Designing a minibinder against a bacterial nucleotide kinase

This site on a bacterial nucleotide kinase poses a problem of mixed chemistry. Its largely helical surface places leucine, isoleucine, proline and alanine beside acidic, basic and other polar side chains, so a binder must cover greasy patches while accommodating groups that normally interact with water.

Target sequence: MKNLVVIGGPKGVGKSAVCRELLSRIDKAVWLDGDWCWLMHPWQVTNETQAMVERNIIVLLRNYLACSAYETIIFDWVLHSELIVRTILSGLQDLECRLTRVSLVCTPEELRARLIADARPPSALDEGVLRLPLYQALDAPCLDTTGLTVSQVVDRVQEMIRTGSKHS

The starting binder has 78 residues and faces the site with its beta strands.

Starting sequence: RILGRISFEIPSDDIDLEDLAKDVIEIAEKNGFKFLLSDDGYVLLFQDPDDPNLFLIVDFRPKDDGIIQIEIALFRRD

A model of the two together, with the target as the first chain:
């Protein structure tokens, strides 16, 4: 049975760094970042483009889950809405996999510092911090990354994958 | 901690989602919640001004066949 690892969290929290290191540690793994499906010009957010992007994400995840070369599929995206997550997972419901969900979060002060380090515009700092509470309403556990190195965060995500249950 | 969550669908071929969001903001504010943000117009976050750890989320998602899926969650920041 393959593993599907779904990693959410606000922009700036370090999802890409965590996924990159996780990918390097797990044999037979493949990684999809949902933002890669938004590389287009002009960048246009409409009901049609959102539906297209979600379909493309589902198609890619289905292809990865079907490919015998890979046993662990890592998917990361902002994933601040339970309805978006349900849409994606319902598109995979006919495929057998073990699901691990986690949202990476940190304190507002730490997120602001990380966004500044990423050279994000000032408006993104306040908006990013205001979005942190959204993750506490999801059906996924939150992993507080404040004060942790990327390696330490990946250690904890790997432990979650090994247990396969998120009751902690 | 989630204090309550409800999910339902409304059949609405003619509803403008921007107008729906404006109506929801108005209703929530009349019920004592302060509007904090709209994430792409379809995720609305509110906070109780008298209890800064109490939040309300209203999430909409348009579906095929003129159905709008709605989820409302009340939760406390721990």

All structures and binding changes here come from computation, and none is a laboratory measurement. Each candidate is made from the running best, initially the starting design, and compared with it.

1. What does D39E do on the binder's second strand? Prediction: binding is about the same, and the running best stays. Glutamate, one carbon longer than aspartate, keeps the salt bridge to target R131 and now rests against that residue. It still touches target H80 but loses the hydrogen bond to it, while binder V43 loses contact with target L134. The retained charge may be what makes the exchange tolerable.

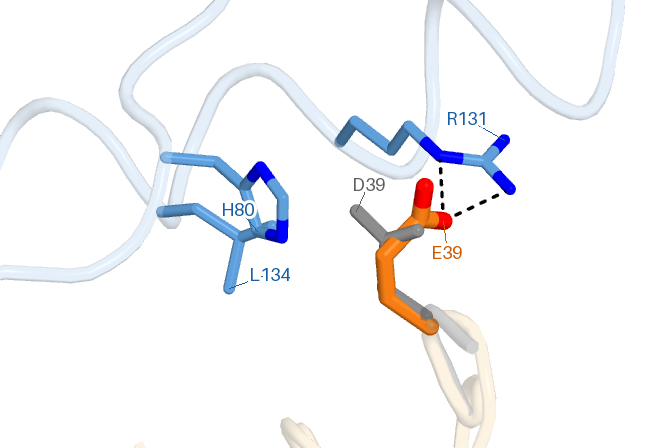
D39E is shown with the old side chain in gray, the new one in orange, and target H80, R131 and L134 in blue. In every panel, a dashed line is a polar contact in that particular model; the text counts only contacts that most of the models share.

2. How does I2V, on the first strand, affect the binder? Prediction: there is no real change in binding, so I2 stays. Valine is a carbon smaller but still reaches target A137, and a backbone hydrogen bond appears between binder D78 and target Q136. Either branched side chain seems adequate for this small nonpolar contact.

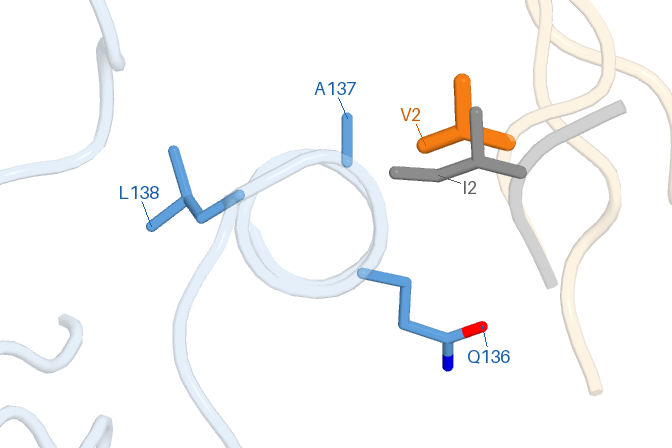
I2V is shown with target Q136, A137 and L138.

3. What follows from F60Y on the fourth strand? Prediction: binding holds roughly level, and the substitution is not kept. Both rings only graze target L83, which may leave the added hydroxyl little to do. Binder D59 gains a hydrogen bond to the backbone of target L83, with no evident benefit.

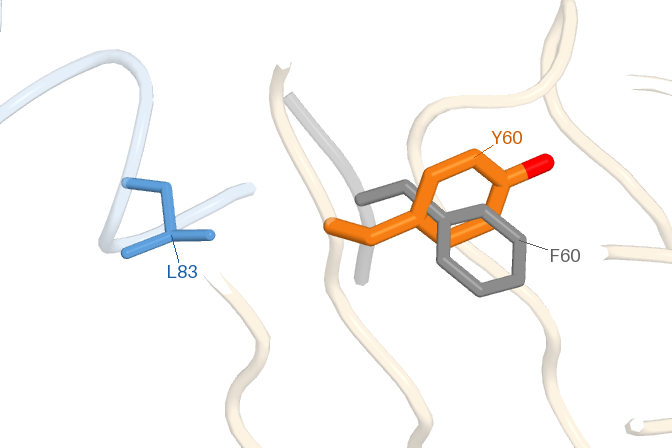
F60Y is shown with target L83.

4. What happens with E71Y on the fifth strand? Prediction: binding is stronger, and this candidate becomes the running best. The glutamate lies against target L83 and forms a salt bridge with target R86. Tyrosine gives up that bridge, but covers target E82 as well as L83 and hydrogen-bonds to the backbone of target A137. A broad ring with a polar tip plausibly suits this mixed surface.

Neighbouring changes may also contribute. Binder I57 gains contact with target A137, and binder R5 no longer sits close to the like charge of target R86. Against this, hydrogen bonds are lost from binder R5 to the target A137 backbone and from binder Y42 to target N47.

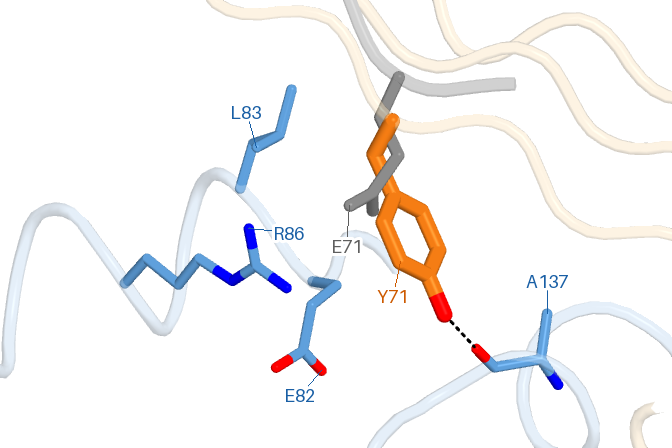
E71Y is shown with target E82, L83, R86 and A137.

5. How does the binder respond to I57W on the fourth strand? Prediction: binding is far weaker, so I57 remains. Isoleucine nestles against target L134 and A137. The tryptophan candidate cannot be placed on the target reliably, so its contacts are unknown. A reasonable guess is that the double ring is too bulky for this space.

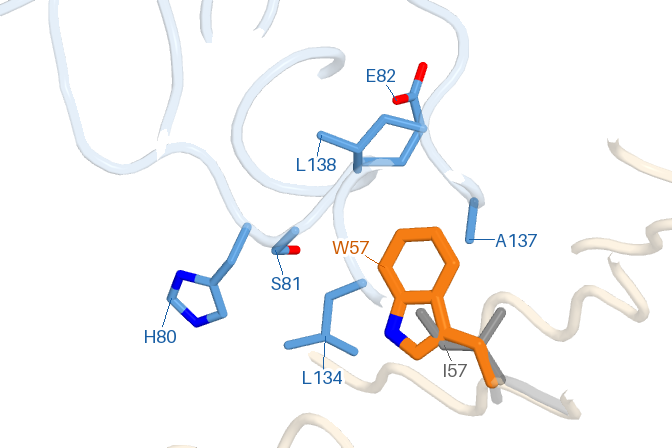
I57W is shown with target H80, S81, E82, L134, A137 and L138.

6. What do P62L on the fourth strand and F75Y on the fifth do together? Prediction: the pair gives stronger binding, and both enter the running best. Neither proline nor leucine at binder position 62 makes lasting contact with the target. Y75 retains the phenylalanine's contacts with target P133 and Q136 but lets go of A137. Elsewhere, binder V43 meets target L134, and binder D59 settles against target S81 and hydrogen-bonds to the target E82 backbone. The sheet may sit more snugly, but neither substitution can be credited separately.

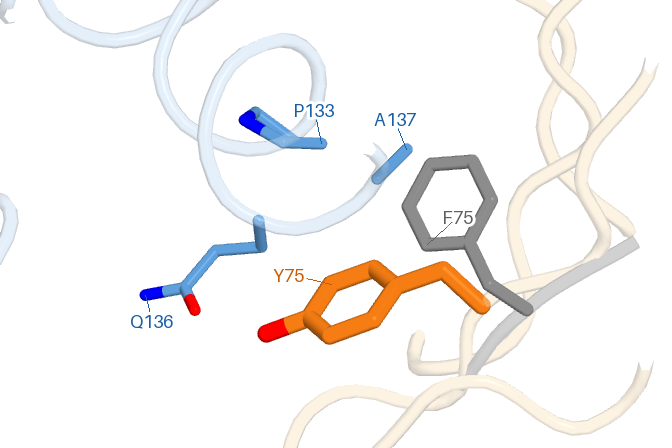
F75Y is shown with target P133, Q136 and A137.

7. What is the effect of Y42G on the third strand? Prediction: binding is weaker, and Y42 is retained. The tyrosine only brushes target N47 and glycine has no persistent contact, so the contacts explain little. Glycine is flexible and generally a poor strand former, which suggests a cost to the binder's own structure.

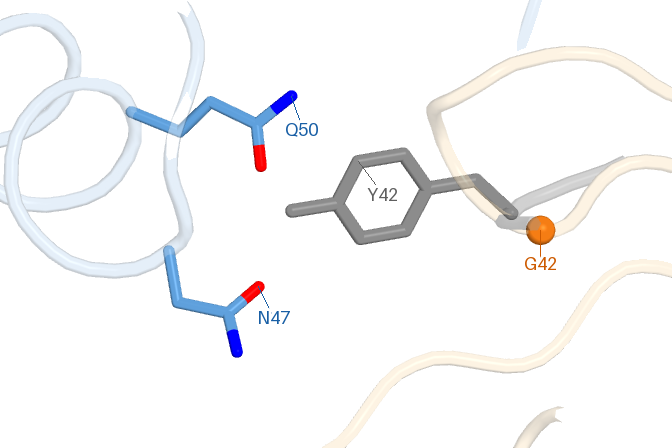
Y42G is shown with target N47 and Q50.

8. Where does A73K, on the fifth strand, leave the design? Prediction: it binds more weakly, so the running best keeps A73. Alanine scarcely reaches target A137, whereas lysine hydrogen-bonds to its backbone, and binder Y75 also gains contact with it. However, binder I57 parts from target A137, binder R5 stops resting against target D139, and binder S7 loses its hydrogen bond to target R86. The long side chain may unsettle its neighbours more than its new bond repays.

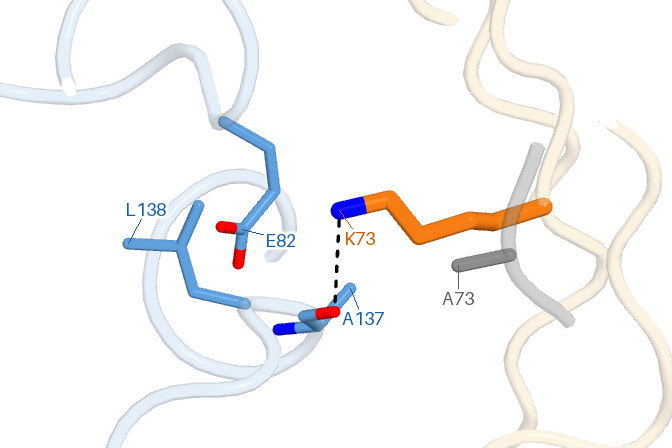
A73K is shown with target E82, A137 and L138.

9. What comes of S7L on the first strand? Prediction: weaker binding results, and S7 stays. Serine hydrogen-bonds to target R86, while leucine merely lies against it. A hydrocarbon side chain offers no partner for arginine's charged end, which probably accounts for the loss.

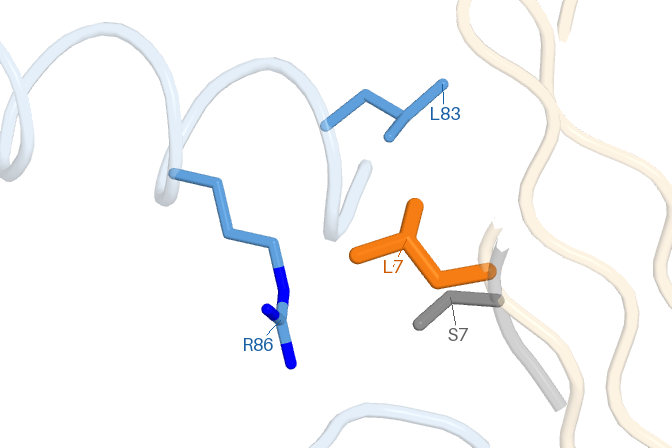
S7L is shown with target L83 and R86.

10. How does D40P, in a binder loop, fare? Prediction: binding is stronger, and the substitution joins the running best. Both aspartate and proline only skim target Q50, so direct contact does not explain the gain. Farther away, binder L36 meets target L130, and binder R61 regains a hydrogen bond to target T87 seen in the starting design. Proline restricts the backbone and may hold the loop in a shape that helps seat the strands.

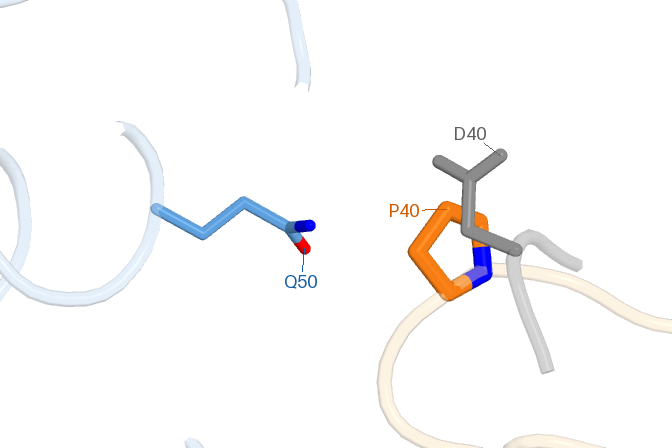
D40P is shown with target Q50.

11. What does R77I do near the binder's C terminus? Prediction: binding is far weaker, and R77 remains. In the running best, this arginine has no settled target contact. Isoleucine reaches target P133 and Q136, while binder Y75 gains a hydrogen bond to the target P133 backbone and contact with target A137. Meanwhile, binder Y71 loses a hydrogen bond that it makes in the running best to the backbone of target D139. That loss may matter, but the contacts do not readily explain so large a drop.

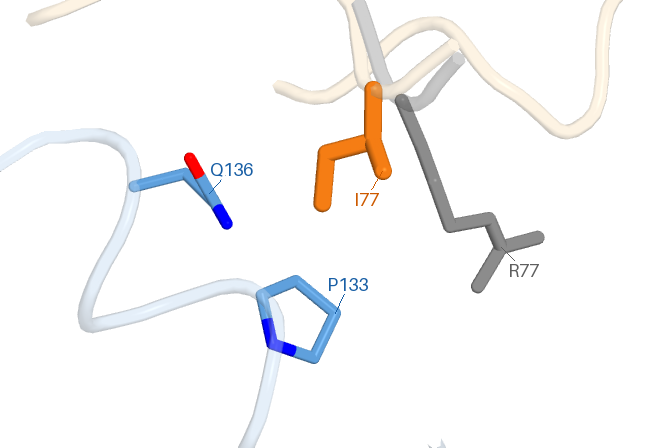
R77I is shown with target P133 and Q136.

12. What is the result of R61Q on the fourth strand? Prediction: the candidate binds more weakly and is set aside. Arginine stretches over target L83 and I84, forms a salt bridge with target E54 and hydrogen-bonds to target T87. Glutamine keeps the nonpolar contacts but exchanges those polar links for a hydrogen bond to target S81. Binder K63 picks up target T87, and binder Y71 loses its bond to the target D139 backbone. The missing charge pair is a likely contributor.

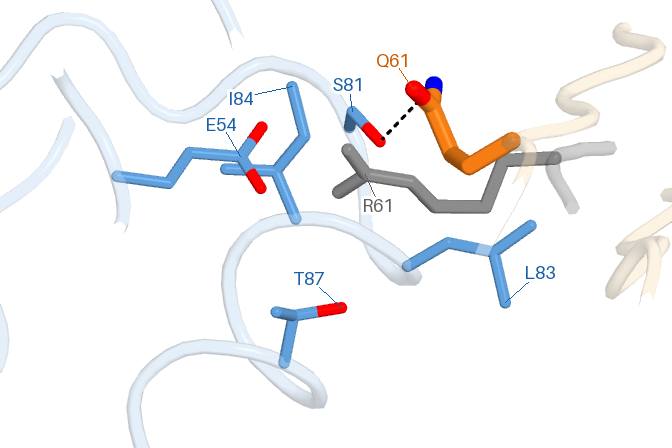
R61Q is shown with target E54, S81, L83, I84 and T87.

13. How does D78N, at the binder's C terminus, affect binding? Prediction: it is essentially unchanged, and D78 stays. Neither residue engages the target consistently, so removing the negative charge here probably matters little to the interface.

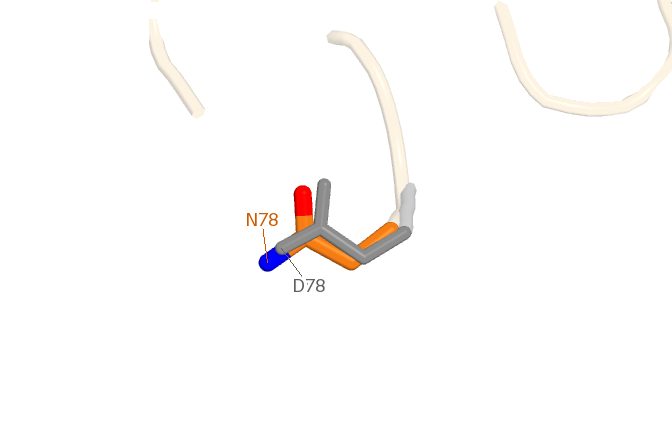
D78N is shown with no target residue near enough to be drawn.

14. What happens when S7D on the first strand accompanies R61F on the fourth? Prediction: binding is far weaker, and neither is kept. D7 replaces serine's hydrogen bond to target R86 with a salt bridge. F61 touches target L83 and T87, but lacks arginine's bridge to target E54, hydrogen bond to T87 and contact with I84. Binder V43 also leaves target H80, and binder Y71 loses its bond to the target D139 backbone. Given the R61Q result, losing arginine is a plausible cause, although S7D may share the responsibility.

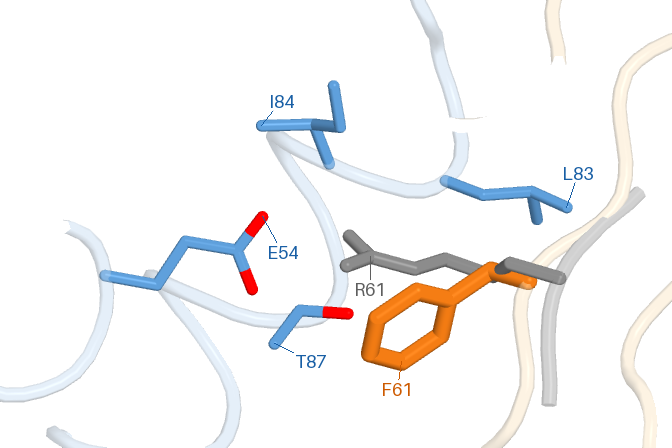
R61F is shown with target E54, L83, I84 and T87.

15. What do the loop substitutions G41F and D64E do together? Prediction: the pair makes binding far weaker, leaving the running best as it is. Glycine has no regular target contact, whereas F41 lies against target V45, Q50 and I84. Binder position 64 has no lasting partner with either acid. Binder L37 loses contact with target R131, and binder Y71 loses its bond to the target D139 backbone. The ring may shift the binder, or the loop may need glycine's flexibility, but the effects of the two substitutions cannot be separated.

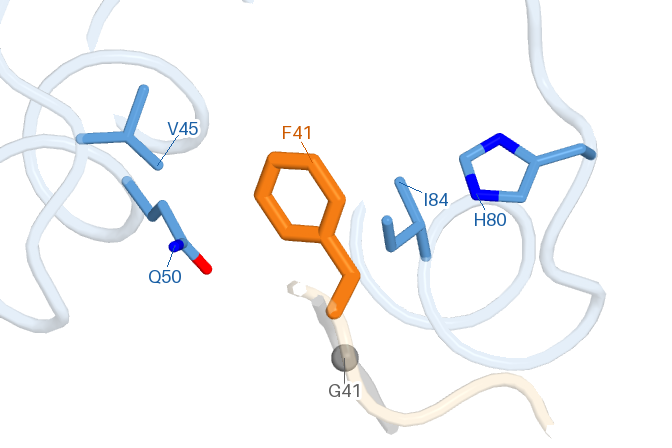
G41F is shown with target V45, Q50, H80 and I84.

The overall best is candidate 10, which carries D40P, P62L, E71Y and F75Y. Its predicted binding is far stronger than that of the starting design, and its interface is modelled with confidence.

Final sequence: RILGRISFEIPSDDIDLEDLAKDVIEIAEKNGFKFLLSDPGYVLLFQDPDDPNLFLIVDFRLKDDGIIQIYIALYRRD

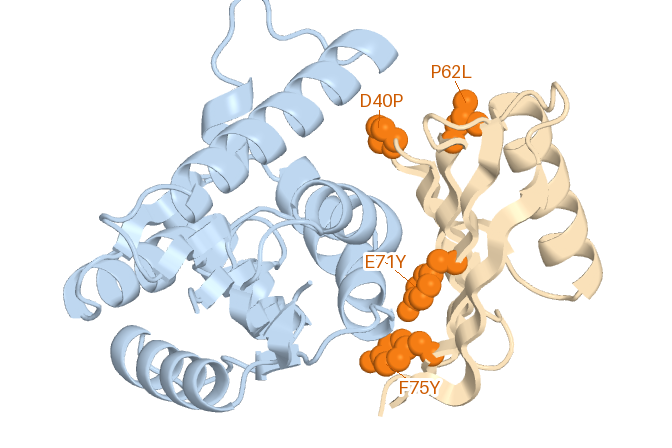
The whole final complex is shown with the target in pale blue, the binder in pale orange, and side chains that differ from the start as orange spheres.

What does this target want from a binder? The predictions favor a sheet with nonpolar side chains over target L130, P133, L134 and A137, supplied here by binder I2, L36, L37, V43, L45, F55, I57 and the ring of Y75. At binder position 71 they prefer tyrosine to glutamate, covering target E82 and L83 while bonding to the target backbone. Polar partners complete the modelled interface: binder R61 with target E54 and T87, binder S7 with target R86, binder D59 with target S81, binder R5 with target D139, and either acid at binder position 39 with target R131. Proline at binder position 40 is also favored, as are L62 and Y75 taken together.

On the binder, the predictions argue against tryptophan at 57, lysine at 73, glycine at 42, leucine at 7, isoleucine at 77 and glutamine at 61, and against the pairs S7D with R61F and G41F with D64E. Several of these add contacts yet weaken predicted binding, so the favored side chain is one that suits its own patch while preserving the fit of its neighbours.